Q: A leucine, second from the end of the target, lies between the antibody's heavy chain (HC) and light chain (LC). The target is a clostridial N-acetyltransferase.
Target: MSAKQIKGRPAGIVYFYLPWRGQKSVELGYWLGKQYWGQGIATRAAKQLCDYAFCTLNINRICASALEANTGSWRVMEKLGMRREGRFVKAIYQDGAFFDDLYYAVLREEYRLT
Starting antibody: VH: QVQLKQSDAELVKPGASVKISCKASGYDFTTGEMHWVKQKPEQGLDWIGYINPRYGTTKYNEKFKDKVTLTADKSSSTASMHLNSLTSEDSAVYFCKRIYNLRFYWGQGTTLTVSS VL: DILMTQSHKFMSTSVGDRVSITCKASQDVINFLAWYQQKPGRSPKVLIYSATYRATGVPDRFTGSGSGTDFTLTISNVQSEDLTDYFCQQGDDEPFTFGVGTKLELK

Here is the predicted structure of the unmutated complex.
């Protein structure tokens, strides 16, 4: 779902701005899009977006979620230095089955930059 | 002001063990990772590993896995590197470093000399 | 392990010149690349992070460029204090390896 569309990026990534997190927090909702189903966001684009959000937009927190089964997506999150903050057991119903949803985040103050 | 202050230079004999410490001040010690780097003269820099003080989680470069143990003490805001079974190959300058709030911080370095 | 190659261990230049120091990764490291300066007896200092961003307090004469496997640190209008050692480091995949360094010397 797109609650507020962030302008398209050259890397093809769309930010979802969550109103309750308008306190300088963004979610990378594009990672749940059908065209990237099973893989997540390409590491190059995700790194560029995280750098831009923290260094230019003064964002404090970036979060993202992925099905546990979507190993490619959450491994990209871990490569970016995001920490798993939650597992929502069987929270997602999809294709006739229930799946765990993994929640990742990184704070500006802990972001690796490199 | 964020500071990383490392323990003093060490002169030790082969076969001994040593602990090099890195005391952090001026920030939330538990947020993020503390990394360790080895520098030998003429051979450049080697990444050793890191510890996340909040969770106690560690990652090691495989070449140091059996040599190094990383710990963190939240009550004293001190990260420590323990080196065992010292040989002359362990003689180097060791740095702690971290990134905090988009800024880069390095300890001053601790010189370890292993000599009989 | 990702090998970071700095092809020139030594480079000669003159004050006021423009010099480019190169770093090549053995595989795509995207923009997970930092450049360090190190003066004798001191800790490394970050000049450039994420391949192209200048760290706080670093003079405008230091510019990082490149992505993927080929990276360049360019120093315009070289100053005498710039005649020291420069290292690259990749942050894409563990272990986070360094180049062996390039020493910038007076011609």
């Amino acid at each position: 779902m797109s609650a507020k569309q962030i302008k398209g990026r050259p890397a093809g990534i769309v930010y979802f701005y969550l109103p309750w997190r308008g306190q300088k927090s963004v979610e990378l909702g594009y990672w749940l899009g059908k065209q990237y189903w099973g893989q997540g966001i390409a590491t190059r684009a995700a790194k560029q977006l995280c750098d831009y959000a923290f260094c230019t937009l003064n964002i404090n927190r970036i979060c993202a979620s992925a099905l546990e089964a979507n190993t490619g997506s959450w491994r990209v999150m871990e490569k970016l230095g995001m920490r798993r903050e939650g597992r929502f057991v069987k929270a997602i119903y999809q294709d006739g089955a229930f799946f765990d949803d993994l929640y990742y985040a990184v704070l500006r103050e802990e972001y690796r930059l490199t | 002001q964020v500071q990383l202050k490392q323990s003093d230079a060490e002169l030790v004999k082969p076969g001994a063990s040593v602990k090099i410490s890195c005391k952090a001040s001026g920030y939330d010690f538990t947020t993020g990772e503390m990394h360790w780097v080895k520098q030998k003269p003429e051979q450049g820099l080697d990444w050793i590993g890191y510890i996340n003080p909040r969770y106690g989680t560690t990652k090691y470069n495989e070449k140091f896995k059996d040599k190094v143990t990383l710990t963190a003490d939240k009550s004293s805001s001190t990260a420590s590197m323990h080196l065992n079974s010292l040989t002359s190959e362990d003689s180097a300058v060791y740095f702690c470093k971290r990134i905090y709030n988009l800024r880069f911080y390095w300890g001053q370095g601790t010189t370890l000399t292993v000599s009989s | 392990d990702i090998l970071m190659t700095q092809s020139h261990k030594f480079m000669s230049t003159s004050v006021g010149d423009r010099v480019s120091i190169t770093c090549k990764a053995s595989q795509d490291v995207i923009n997970f690349l930092a450049w360090y300066q190190q003066k004798p007896g001191r800790s490394p200092k970050v000049l450039i992070y994420s391949a192209t961003y200048r760290a706080t307090g670093v003079p405008d004469r230091f510019t990082g460029s490149g992505s993927g496997t080929d990276f360049t640190l360019t120093i315009s209008n070289v100053q005498s204090e710039d005649l020291t050692d420069y290292f690259c480091q990749q942050g894409d995949d563990e272990p986070f390896t360094f180049g062996v360094g390039t020493k910038l010397e007076l011609k």

A: That leucine is L113. Antibody residues carry HC or LC and are numbered sequentially along each chain; unprefixed residues are the target's. All structures and outcomes here are computed, and real binding may differ.

Q: What does LC N31F + LC Y49I do?

A: It ranks worse than the parent sequence, the best design so far. LC N31 in CDR-L1 rests against K47, and framework residue LC Y49 covers C55 and L113. The variant has no reliable pose, so its contacts are unknown.

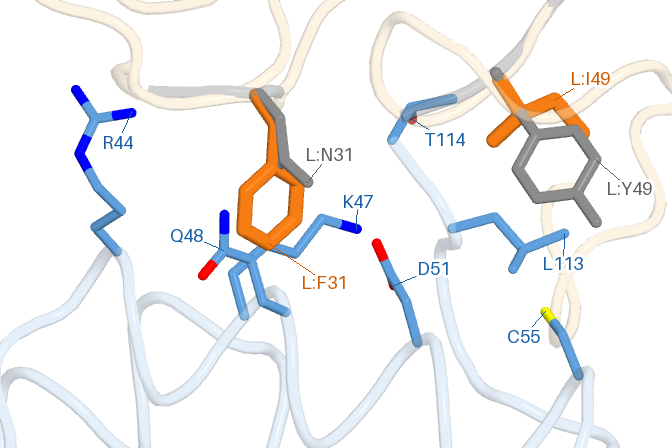
LC N31F + LC Y49I overlaid on the parent pose near K47, C55 and L113, with old side chains gray, new ones orange and target residues blue. Throughout, dashed lines are the polar contacts of just the one model drawn; the description keeps to bonds found in a majority of the models.

Q: And HC Y100G + HC L102V, in CDR-H3?

A: The calculation disfavors it. HC Y100 hydrogen-bonds to E109, while HC L102 nestles among F54, C55, R108 and L113. The new pose is uncertain, but smaller side chains plausibly leave gaps.

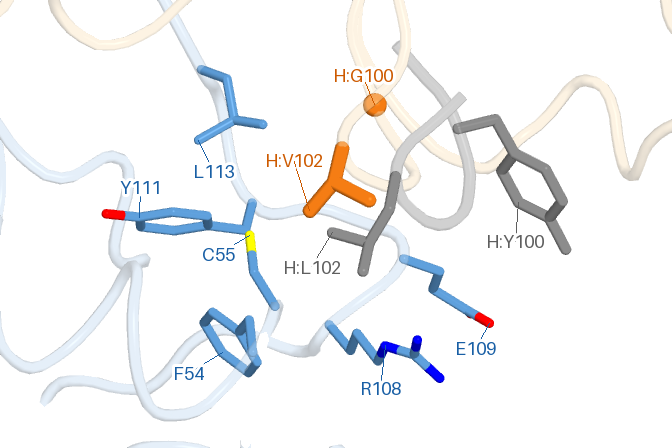
HC Y100G + HC L102V near F54, C55, E109 and L113.

Q: What about HC G32V + LC I30L + LC Y49H + LC G91M?

A: It scores below the parent, with no dependable pose. LC I30 lies against T43 and R44, and the glycines graze E110 and T114. Added bulk might crowd those spots, and histidine is a more polar cover for L113.

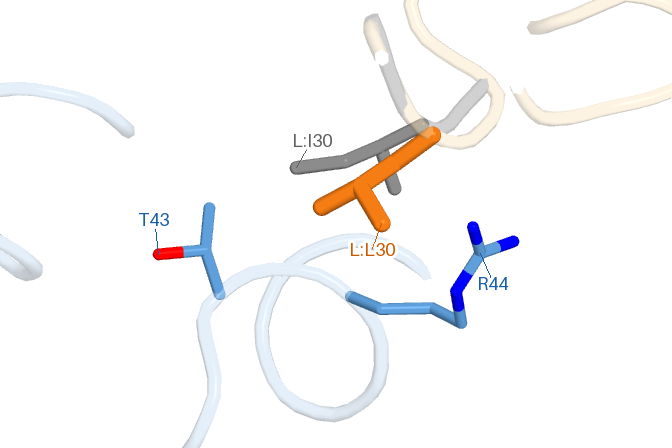
LC I30L overlaid on the parent pose beside T43 and R44.

Q: How does LC F32E + LC Y49F fare?

A: It is predicted to be harmful. LC F32 spreads across T43, K47, K79 and L80. Glutamate might suit the lysines but sacrifices that broad nonpolar face; no trustworthy pose emerges to check this.

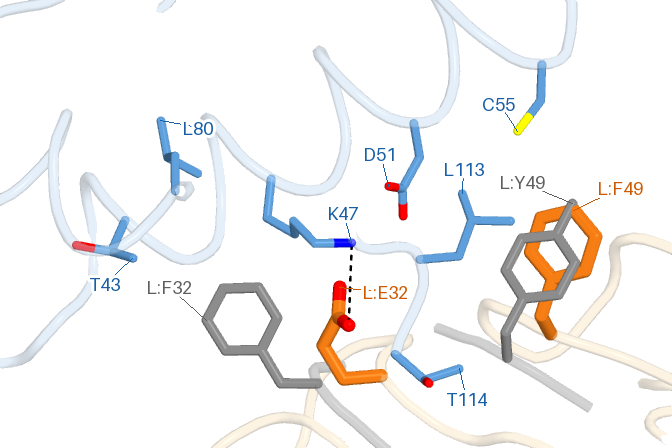
LC F32E + LC Y49F near T43, K47, L80 and L113.

Q: Suppose LC N31F + LC A34V?

A: This ranks worse, and its placement is unresolved. Phenylalanine puts a bulky ring by charged K47, and valine may crowd T114, which LC A34 only brushes.

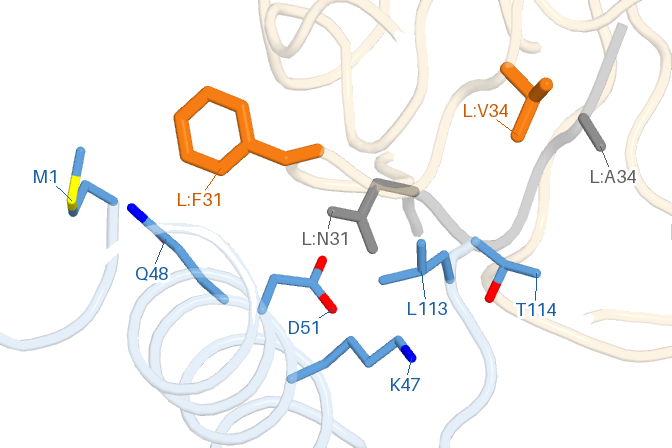
LC N31F + LC A34V near K47, D51 and T114.

Q: What of HC E33R + HC N52R + HC L102S + LC D28E?

A: The set is disfavored and finds no convincing pose. HC E33 forms a salt bridge with R112, and HC N52 sits near R83, so both new arginines could meet repulsion. Serine gives up leucine's packing, and glutamate lengthens the acid paired with R44.

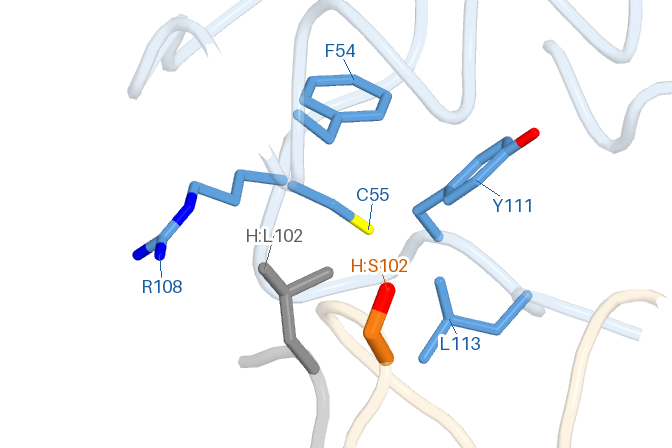
HC L102S overlaid on the parent pose near F54, C55 and L113.

Q: And HC N101D + LC Y49F?

A: The calculation favors this pair, which becomes the parent sequence. HC D101 turns a hydrogen bond with R108 into a salt bridge and keeps the backbone pairing with E109. LC F49 still covers C55 and L113, and HC F104 gains contact with T114. Charge pairing may explain the gain, though neither mutation is tested alone.

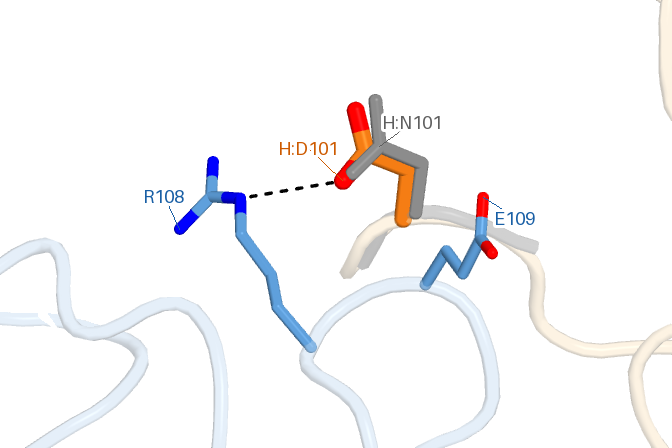
HC N101D beside R108 and E109.

Q: What happens with HC R98Y + HC D101T?

A: It scores far below the new parent. HC R98 hardly touches E109, but threonine cannot replace the salt bridge from HC D101 to R108. That is a plausible cause, with no firm pose to confirm it.

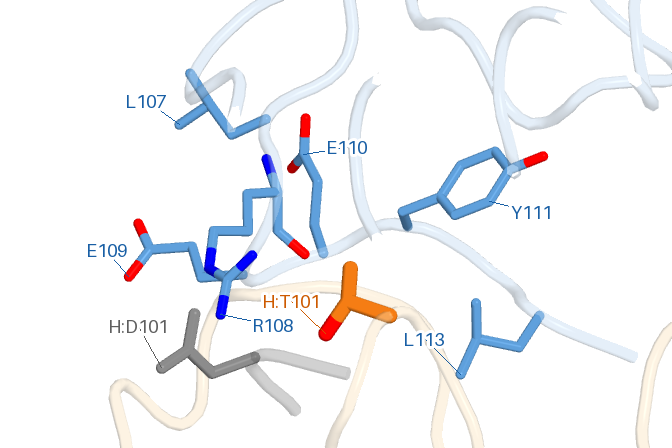
HC D101T overlaid on the parent pose near R108 and E109.

Q: How about LC I30A + LC D92Y?

A: It ranks better and is carried forward. LC A30 keeps R44 but releases T43. In CDR-L3, LC Y92 lies against T43 and K79, while LC D93 takes over the salt bridge to K79. The ring seems to add packing without costing a charge pair, although LC F49 loses C55.

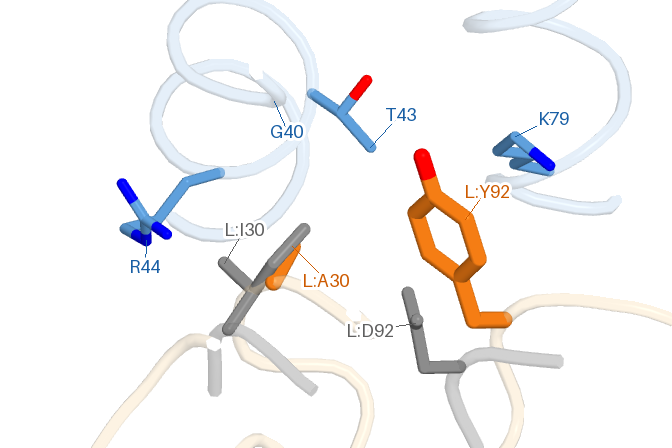
LC I30A + LC D92Y beside T43, R44 and K79.

Q: What does HC I99R + LC Y92D give?

A: A far worse ranking. HC I99 packs against R112, L113 and T114; arginine keeps L113 and hydrogen-bonds to the backbone of R108 and Y111. HC D101 loses its backbone pairing with E109 and HC L102 loses F54, suggesting a displaced loop. LC D92 trades ring packing for its old salt bridge to K79.

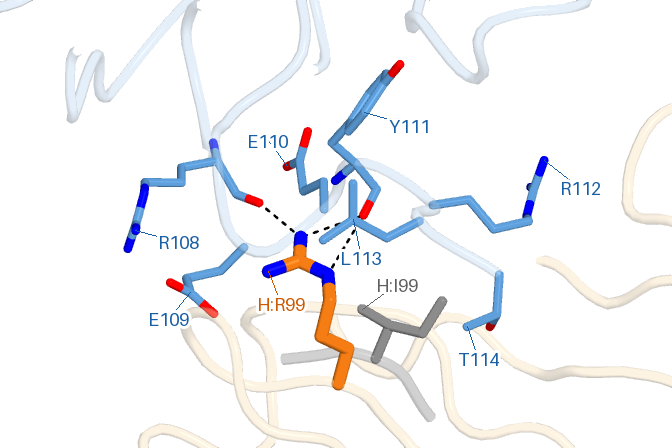
HC I99R near R108, Y111, R112 and L113.

Q: And HC E33F + HC D101S + HC L102V + LC Y92D?

A: This is predicted to be very harmful, with no credible pose. It removes the acids facing R112 and R108, shortens the leucine by F54 and drops the ring on K79. Any of these could matter.

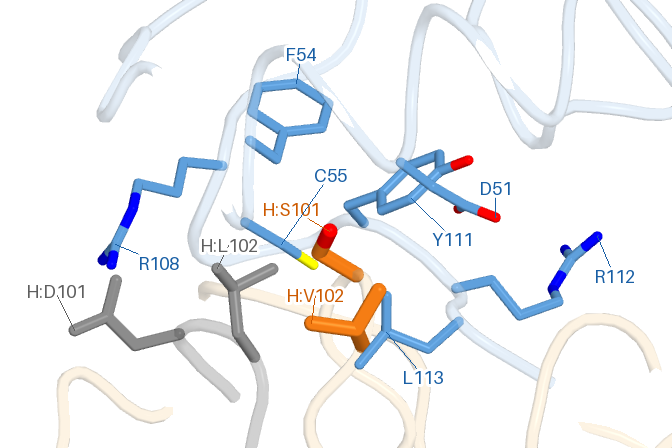
HC D101S + HC L102V overlaid on the parent pose near F54, R108 and L113.

Q: What about HC I99G + LC N31I?

A: The calculation strongly disfavors it and cannot place it confidently. Glycine offers no side chain to L113, and isoleucine lacks the amide with which LC N31 now hydrogen-bonds to the R44 backbone.

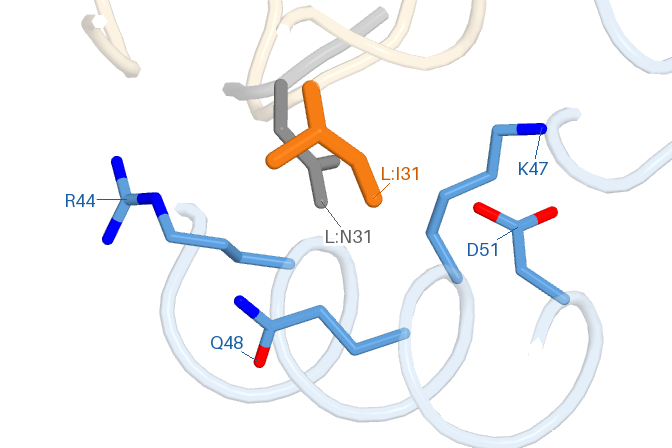
LC N31I overlaid on the parent pose near R44 and K47.

Q: How does HC T31V + LC F32W + LC D93N + LC F96R do?

A: It scores above the parent and replaces it. HC V31 touches E110 as well as E109, and LC W32 lays a larger ring over T43, K47, K79 and L80. LC N93 holds K79 by a hydrogen bond instead of a salt bridge. LC R96, formerly a ring against R112, brings a like charge near it but hydrogen-bonds to the T114 backbone, as LC Q89 now does. LC N31 loses its packing, while LC F49 and LC Y53 reach C55. No single mutation can take the credit.

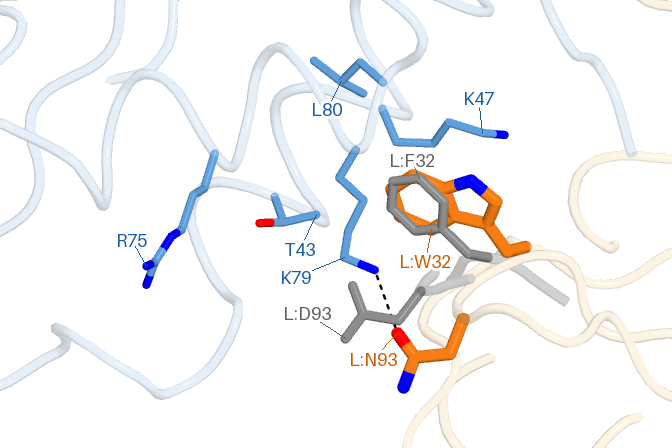
LC F32W + LC D93N beside T43, K47, K79 and L80.

Q: And HC Y50W + HC F104I?

A: This round is predicted to be helpful, giving a new parent sequence. HC W50 in CDR-H2 loses tyrosine's hydrogen bond to R112, and HC I104 keeps L113 and T114, so the mutated residues show no obvious gain. The benefit may be indirect: HC K97 now hydrogen-bonds to T114, and LC N31 to K47 and D51.

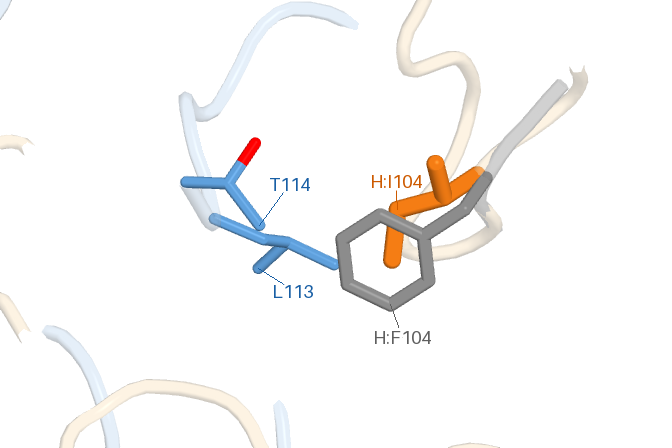
HC F104I beside L113 and T114.

Q: What of LC A34S + LC Y53N?

A: It ranks far worse. LC Y53 in CDR-L2 covers D51 and C55, whereas asparagine just grazes D51. LC S34 still touches T114, but HC K97 and HC I99 lose that residue and HC I104 loses L113. The target's tail appears less well seated.

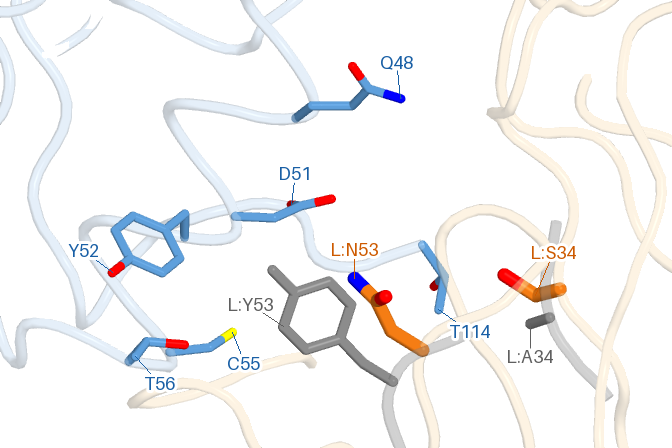
LC A34S + LC Y53N near D51, C55 and T114.

Q: Suppose HC Y100P + LC D28S + LC Y53F + LC G91R?

A: It is heavily disfavored, leaving the pose in doubt. Proline could distort the loop along E109, serine forfeits the salt bridge to R44, and arginine may crowd T114. The hydroxyl lost near D51 cannot be judged separately.

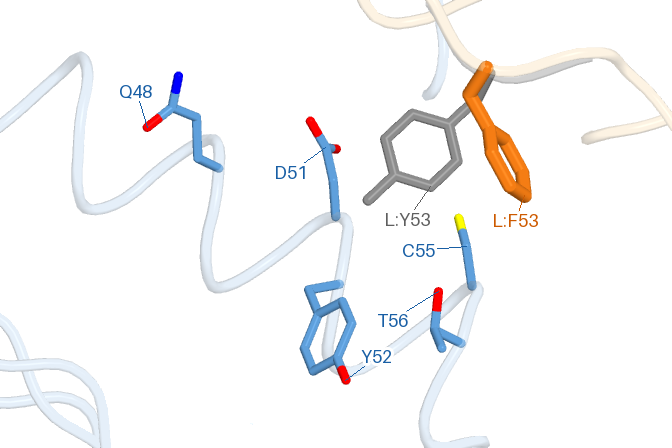
LC Y53F overlaid on the parent pose near D51 and C55.

Q: And LC D28G + LC F49Y?

A: The pair scores far below the parent. LC Y49 keeps C55 and L113, but LC G28 loses the salt bridge to R44 and makes no lasting contact. LC N31 shifts toward R44, giving up K47 and D51, and LC Y53 leaves C55. The acid may have anchored CDR-L1.

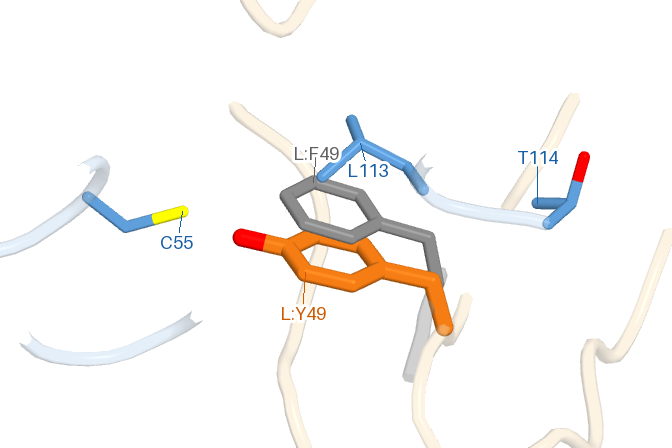
LC F49Y beside C55, L113 and T114.

Q: Which design comes out best?

A: The one carrying HC T31V + HC Y50W + HC N101D + HC F104I + LC I30A + LC F32W + LC Y49F + LC D92Y + LC D93N + LC F96R. It ranks far better than the start, with a confidently predicted interface.
Final antibody: VH: QVQLKQSDAELVKPGASVKISCKASGYDFTVGEMHWVKQKPEQGLDWIGWINPRYGTTKYNEKFKDKVTLTADKSSSTASMHLNSLTSEDSAVYFCKRIYDLRIYWGQGTTLTVSS VL: DILMTQSHKFMSTSVGDRVSITCKASQDVANWLAWYQQKPGRSPKVLIFSATYRATGVPDRFTGSGSGTDFTLTISNVQSEDLTDYFCQQGYNEPRTFGVGTKLELK

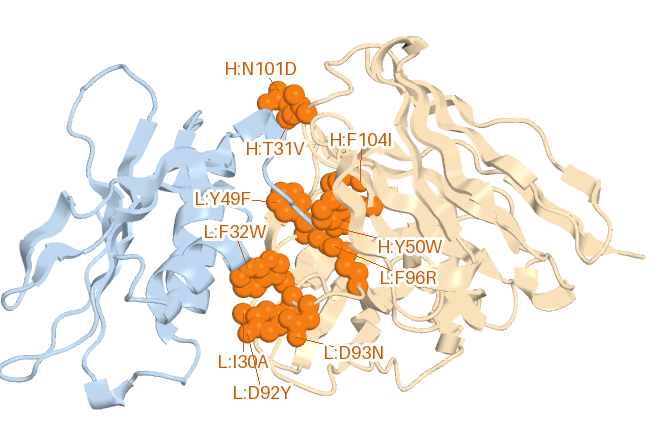
The final complex, with the target pale blue, the antibody pale orange and side chains that differ from the start as orange spheres.

Q: What does this target want from a binder?

A: The predictions favor nonpolar side chains around L113 and nearby F54 and C55, supplied by HC I99, HC L102, HC I104 and LC F49. They favor acids facing the arginines: HC D101 for R108, HC E33 for R112 and LC D28 for R44. Aromatic rings suit the helical surface, with LC W32 on T43, K47, K79 and L80, LC Y92 on K79, and LC Y53 on D51 and C55. Small polar LC N31 and LC S50 pair with K47 and D51, while HC K97, LC Q89 and LC R96 hydrogen-bond to T114.

Since mutations always come in groups, the warnings are inferences. The predictions argue against removing those acids, shrinking HC L102, putting glycine or arginine at HC 99, making LC 31 hydrophobic, or enlarging LC A34 and LC G91 beside the target's tail.